The target is a proline iminopeptidase-family hydrolase from Sphingobium yanoikuyae, with the sequence: MPAHAERPVIFYDQLGCGRADAPDEDDIYTIQRSIEEIDAVRATLGLDRVIMLGHSWGALLAVEYVCQERGRGVDRLILSGAMASVPQVMAGFDRLFATMPNGWGDQIHRLEKAGKTGTPEYAALVQAFYDKHVLRVPPTPEALATLASLSMSPAYRVLNGPNEFTITGRIRDWDRRKDLRAITQKTLITTGEFDEITLDCHETLRDGIAGATHLAVMTGCSHLTMNEQPEQYNHLLRDFMNI

The starting binder is a nanobody of 126 residues: QVQLVESGGGLVQAGDSLRLSCAASGRTIILDYMAWFRQAPGKEREFVAAIRLNDGTTYYADSVRGRFTISKDNAKNTVNLRMNSLKSEDTAIYYCAASGGISTSRVYRPEFYLYWGQGTQVTVSS

Predicted structure:
Amino acid sequence: MPAHAERPVIFYDQLGCGRADAPDEDDIYTIQRSIEEIDAVRATLGLDRVIMLGHSWGALLAVEYVCQERGRGVDRLILSGAMASVPQVMAGFDRLFATMPNGWGDQIHRLEKAGKTGTPEYAALVQAFYDKHVLRVPPTPEALATLASLSMSPAYRVLNGPNEFTITGRIRDWDRRKDLRAITQKTLITTGEFDEITLDCHETLRDGIAGATHLAVMTGCSHLTMNEQPEQYNHLLRDFMNI
Amino acid sequence: QVQLVESGGGLVQAGDSLRLSCAASGRTIILDYMAWFRQAPGKEREFVAAIRLNDGTTYYADSVRGRFTISKDNAKNTVNLRMNSLKSEDTAIYYCAASGGISTSRVYRPEFYLYWGQGTQVTVSS
């Protein structure tokens, strides 16, 4: 068992997110520019050897980055709330919609057909889905700030769409399922039991990645596993990094 | 966090039987397989046996098939390895391992197991 040396953890805000610049011009928010930002950050900070963690959209970027043969010096991947295919994610949403209680599916469908997605009624339906499949605990102030920042982000609007389960943006056709064999890194794939990105998406990663993969389904969690069970999430990451 | 603790090792004579146990605690993830691996001095870690927790399906290395039995005890949250007709070649440190879902072809490979116990020594004297 190797010594548990301290590793620096580096976070950065992507263009149009958080504290980063948020230009109004929609055409700059692309998957490819985001990939180039990863290289720019690594070069600027001298990050020759890294363990790369991507959650959700970040997992999409991590997969794409390595599939573009940019993974030199990426020793391991951690893919959290992850996928290899946005069409596969969207198919999983349809299955989850069928499980929502109290006629949720009929209500949200009716409001969408009527063009009433900007109403308090629609927002309440979105929140009910989020309570089950995105964040299953009361949010911390940090999580609230992140969710609020995300919903107002031009990057989120252009790349993803208006909410977590309505993916109309530029990532909607992204699909790397045929290219996963290019990923040779030892990889942790983690998800919550009730994640909006359904288990089959994570199983596709587990089975397709050429490197040694570990699929970890956190009990009781959904999409924001790091907020739902932070100590257990951090322990899982540490366990993975020690093998 | 998941922790695995082995017990039951010791010194025995060739031909004897021994029972190893592995207690799993802190199950914050869904575990699918538990397995035994062993490592003799100067040798690579090798697969011994595995059990899929949801349906009880078992897997054995050829060197132990017919002599060793892996089983699970859901009431005690343990996985056991009953080792019969022990040989000097069975002398090793025995490690319990656990993982989430793995494809069947990968069950024998140690690099697909995320959690490991500290090991328990089994010594078989002639």

Residues are numbered sequentially along each chain, not by an antibody scheme. Every structure and outcome here reflects how a prediction model sees the interface, and none comes from an experiment.

The site comprises the target's strand from T213 to M218, the loop residues at its ends, and nearby helical residues, including R206, D207 and those from Q232 to F240. In the binder's CDR1, T28 and I30 form backbone hydrogen bonds with target T219 and V217, while I29 lies against target A216, V217, M218 and L236. In CDR3, R106 hydrogen-bonds to the backbone of target R206, E111 and F112 rest on target A212, L114 meets target F240 and I243, and Y115 meets target D239. The binder's framework residue Q1 hydrogen-bonds to target H235. Each mutant is built on the running best, initially this design, and compared with it.

The first mutant carries I30L, L114M and Y115K and is predicted to bind far worse. The model cannot place it with confidence, so its contacts are unknown. Leucine moves the branch point of the side chain resting on target V217, while flexible methionine and lysine replace the residues against target F240, I243 and D239. Any of these swaps could be responsible.

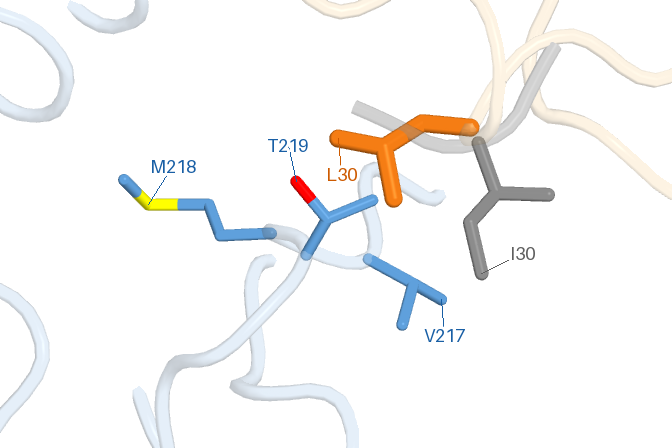
I30L laid onto the earlier pose near target V217, M218 and T219, with the old side chain gray, the new one orange and target residues blue. The close-ups each come from a single predicted structure, whose polar contacts are dashed; the text counts only contacts that most of the models share.

With I30T, G101W and F112T, predicted affinity is much lower, and again no reliable pose emerges. The threonines offer less nonpolar surface to target V217 and A212, and tryptophan adds bulk where glycine only grazes target R206 and L215. Lost packing and crowding are both plausible.

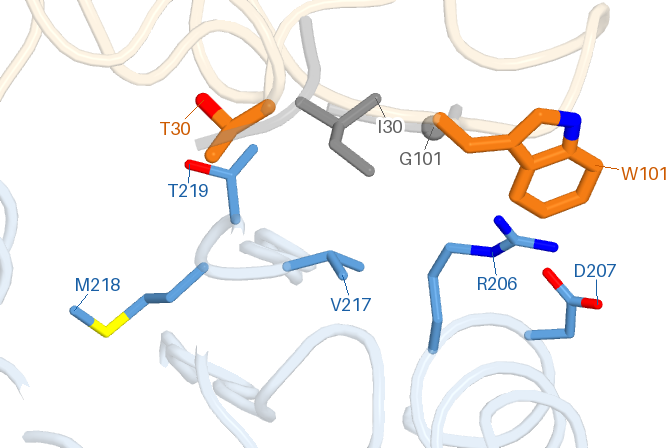
G101W and I30T laid onto the earlier pose, with target R206, D207 and V217 to T219.

F112Y alone leaves predicted binding about the same, and the swap is not kept. Tyrosine rests on target A212 as phenylalanine does, which suggests that the ring supplies the contact and the hydroxyl is simply tolerated.

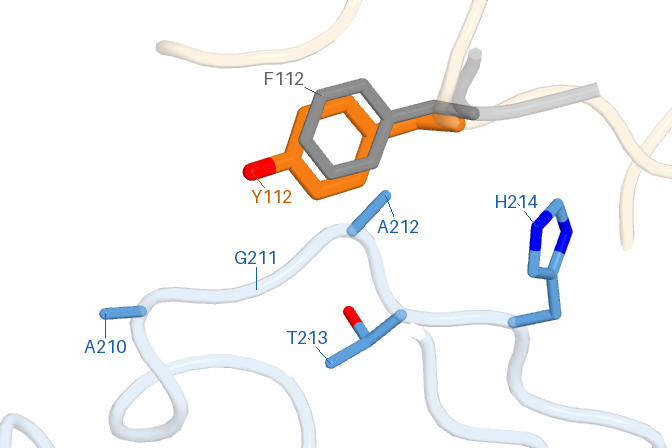
F112Y beside target residues A210 to H214.

The I30Y mutant is far less likely to bind, by the model. Isoleucine lies against target V217 while the two backbones pair, whereas tyrosine yields no dependable pose. A large ring probably fits poorly where the main chains must come so close.

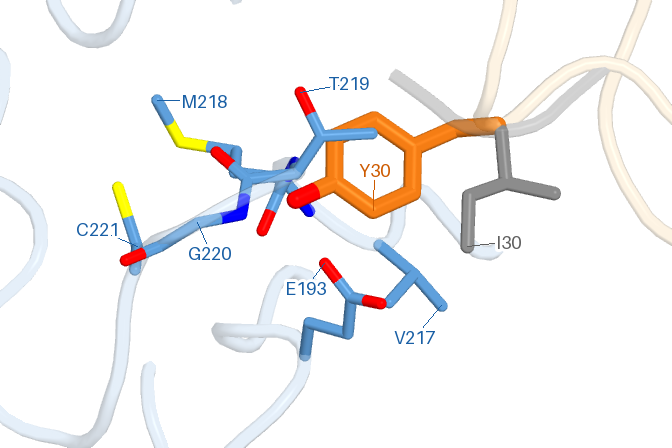
I30Y laid onto the earlier pose, with target E193 and V217 to C221.

Combining R27Q, I29M and Y115W gives much lower predicted affinity and an uncertain pose. The binder's R27 only brushes target T219, but I29 sits on the nonpolar patch between the target's strand and L236, and Y115 lies against target D239. A less compact methionine or a wider tryptophan could disturb these contacts, though the swaps cannot be separated.

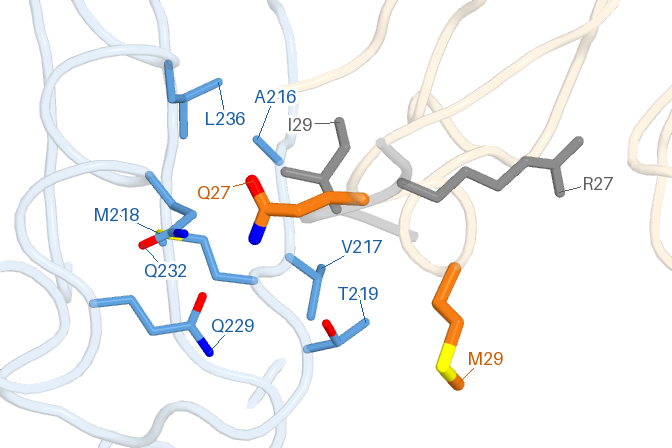
I29M and R27Q laid onto the earlier pose, with target A216 to T219, Q229, Q232 and L236.

I30F is predicted to bind far worse, with no convincing placement on the target. Tyrosine's hydroxyl therefore seems not to be the problem. Since the mutants containing leucine or threonine here also fare badly, the position beside target V217 may need isoleucine's particular size and branching, although only the aromatic swaps are tested alone.

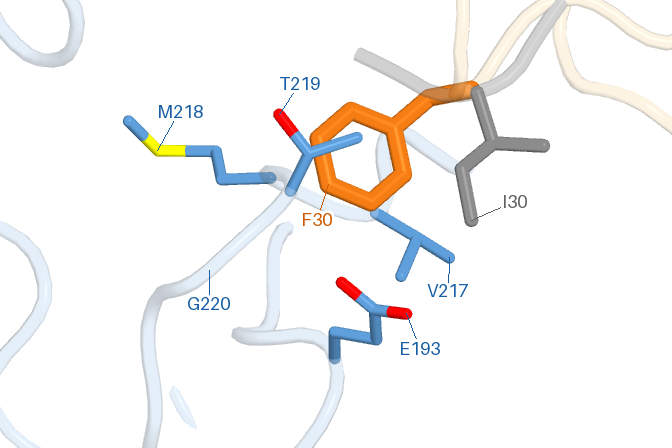
I30F laid onto the earlier pose, with target E193 and V217 to G220.

S103P is predicted to bind better and becomes the running best. Serine makes no lasting contact, whereas proline settles against target R206 and D207. Elsewhere, the binder's F112 gains contact with target T213, and its R106 loses the hydrogen bond to target R206. Proline restricts the backbone and presents a small nonpolar ring, so it may both steady CDR3 and fit against this helix.

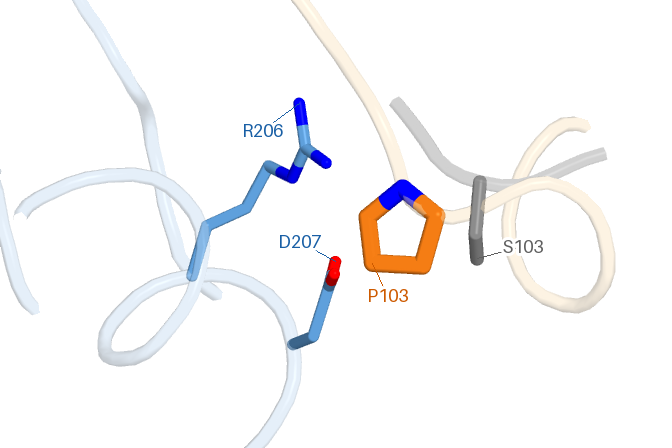
S103P beside target R206 and D207.

Predicted affinity is higher with T28S, S105K and F112Y, and all three are carried forward. Serine keeps the backbone bond to target T219 and the contact with Q232, tyrosine stays on target A212 and T213, and position 105 has no steady partner before or after. The contacts do not explain the gain.

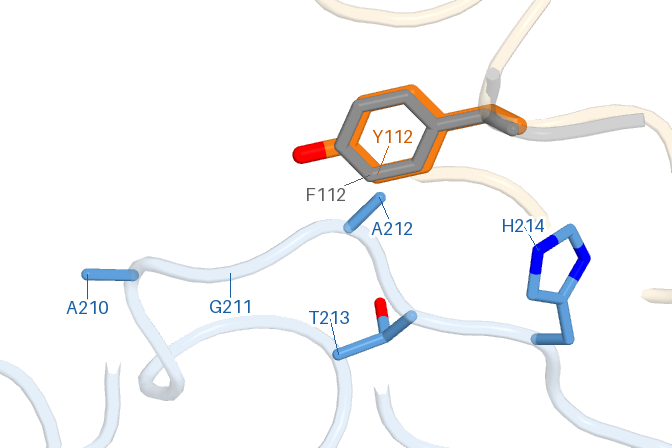
F112Y with target A210, G211, A212, T213 and H214.

Y33F makes no appreciable difference to predicted binding and is set aside. Neither residue touches the target consistently, so removing the hydroxyl appears to cost the interface nothing.

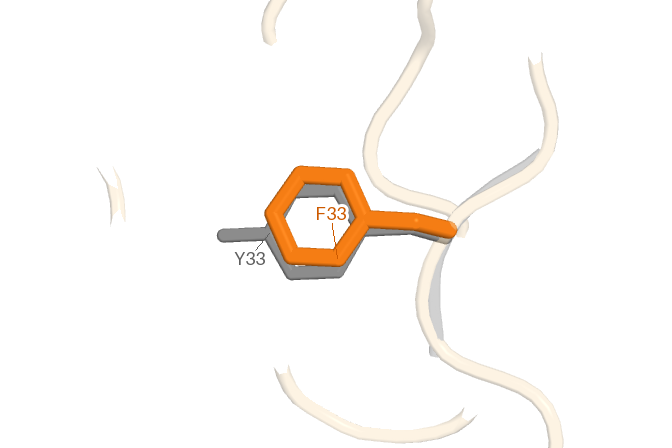
Y33F, with no target residue close enough to be drawn.

A mutant with S28A, I29L and P103K is less likely to bind, by the model. Alanine preserves the contacts with target T219 and Q232. Leucine stays on target A216 and L236 but trades V217 for M218, lysine touches target D207 in place of R206, and the binder's L114 loses target F240. Altered packing on the strand or the loss of proline's rigidity could account for the decline, and placing lysine near an aspartate does not prevent it.

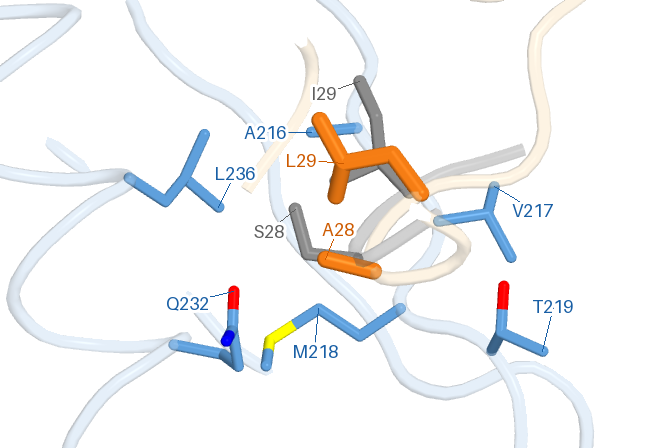
I29L and S28A with target A216 to T219, Q232 and L236.

For P110A, predicted affinity is essentially unchanged, and the running best stands. Neither side chain has a stable target contact, and the loop apparently does not depend on this proline for its shape.

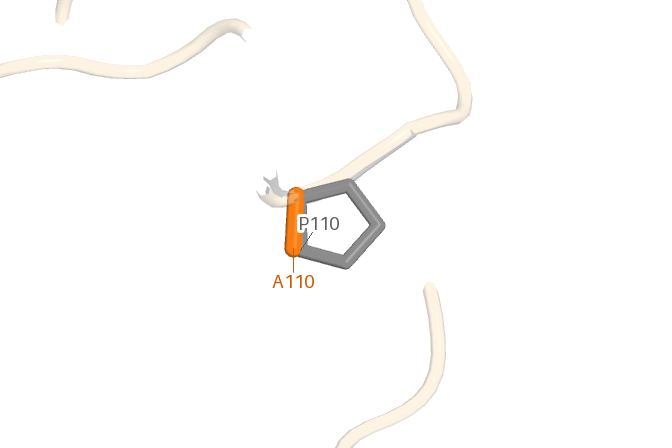
P110A, with no target residue within drawing distance.

Restoring threonine with S28T is predicted to bind about equally well, so serine stays. Both residues pair with the backbone of target T219 and lie against Q232. The extra methyl group seems unimportant, making T28S by itself an unlikely source of the earlier gain.

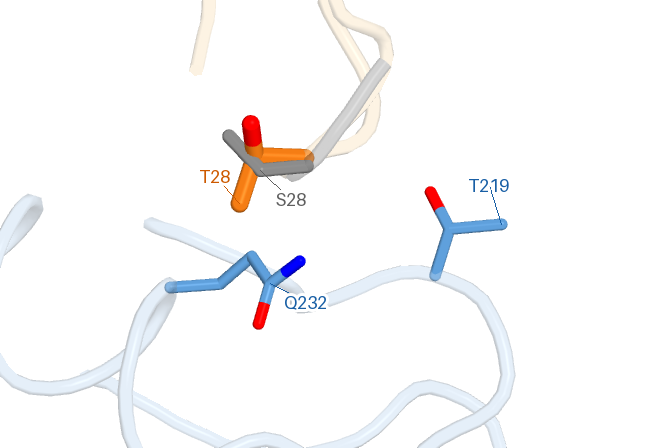
S28T beside target T219 and Q232.

Together, N54S, V107A and P110A make the binder more likely to bind, by the model, and this mutant becomes the running best. None of these positions holds a steady target contact before or after. An indirect effect on loop shape is possible, but the contacts offer no explanation, and P110A alone is neutral.

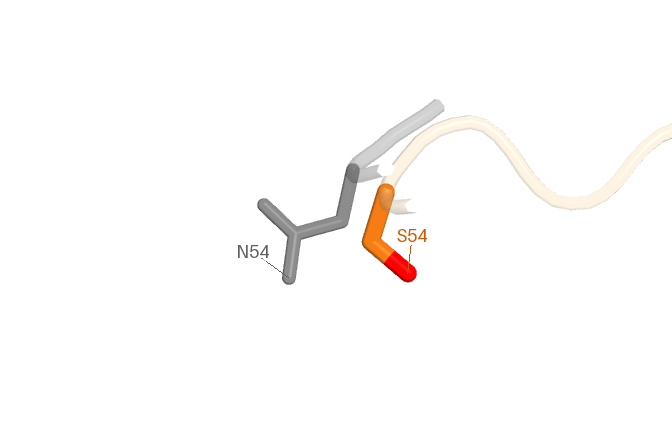
N54S in CDR2, with no target residue near enough to show.

The mutant with G100W, E111T and Y112L is predicted to bind far worse and has no trustworthy pose. Glycine only skims target L215, so tryptophan may lack room there or strain the loop. The other swaps alter the residue that rests on target A212 and bonds through its backbone to H214, and remove the ring from target A212 and T213.

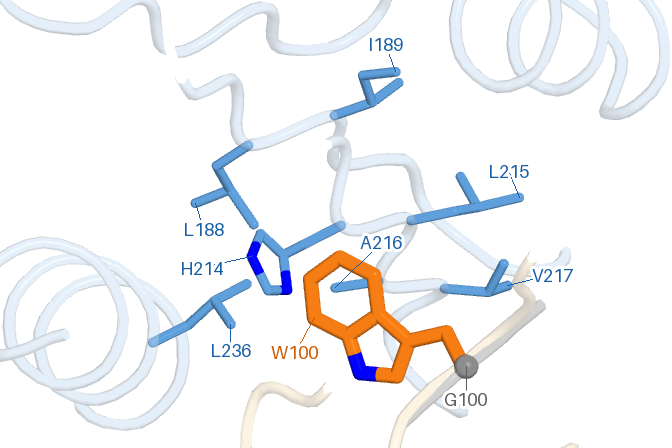
G100W laid onto the earlier pose, with target L188, I189, H214 to V217 and L236.

S28N leaves the predicted affinity level and is not adopted. Asparagine retains the backbone bond to target T219 and the contact with Q232, as serine, threonine and alanine do. This position appears to work mainly through its main chain.

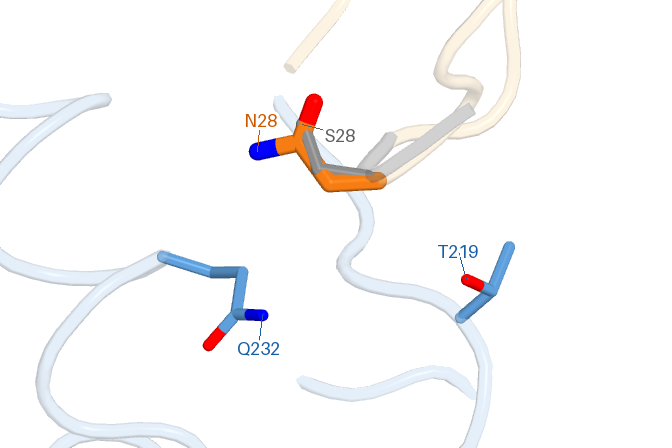
S28N beside target T219 and Q232.

With G100F, Y112M and Y113R, predicted affinity is far lower, and the model finds no settled pose. Again a ring replaces the glycine near target L215 while the aromatic contact with target A212 and T213 is given up. Arginine also brings a charge to a position that lightly touches target H214 and I243. The recurring changes are suspects, but neither is isolated.

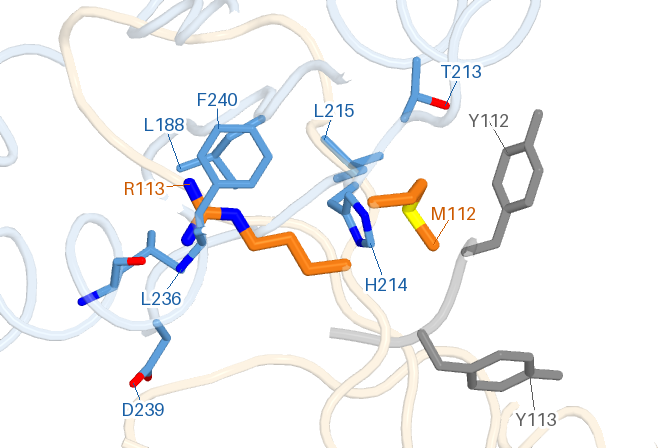
Y112M and Y113R laid onto the earlier pose, with target L188, T213 to L215, L236, D239 and F240.

The best design overall carries T28S, N54S, S103P, S105K, V107A, P110A and F112Y. It has a confidently modelled interface and is predicted to bind far better than the start. Its sequence is: QVQLVESGGGLVQAGDSLRLSCAASGRSIILDYMAWFRQAPGKEREFVAAIRLSDGTTYYADSVRGRFTISKDNAKNTVNLRMNSLKSEDTAIYYCAASGGIPTKRAYRAEYYLYWGQGTQVTVSS

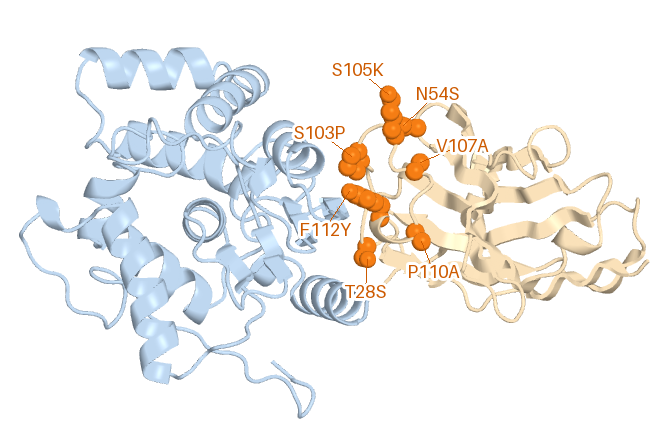
The final complex, with the target pale blue, the binder pale orange and the side chains that differ from the start as orange spheres.

On this target, the predictions favor a binder whose CDR1 pairs backbone to backbone with target V217 and T219. Binder position 28 accepts serine, threonine or asparagine, while position 30 favors isoleucine, which finally contacts target E193 as well as V217. Isoleucine is also the safest choice at position 29, against target A216 and V217. In CDR3, the predictions favor proline at 103 against target R206, and phenylalanine or tyrosine at 112 over target A212. Binder E111, L114 and Y115, changed only in combinations, are best retained against target A212 and H214 and the surface formed by D239, F240 and I243.

The clearest thing to avoid is an aromatic ring at binder position 30. Bulky replacements for the binder's G100 and G101, and nonaromatic residues at 112, also accompany large predicted losses, though always alongside other swaps. The binder's R106 ends up near the like charge of target R181, a possible liability that no mutant tests.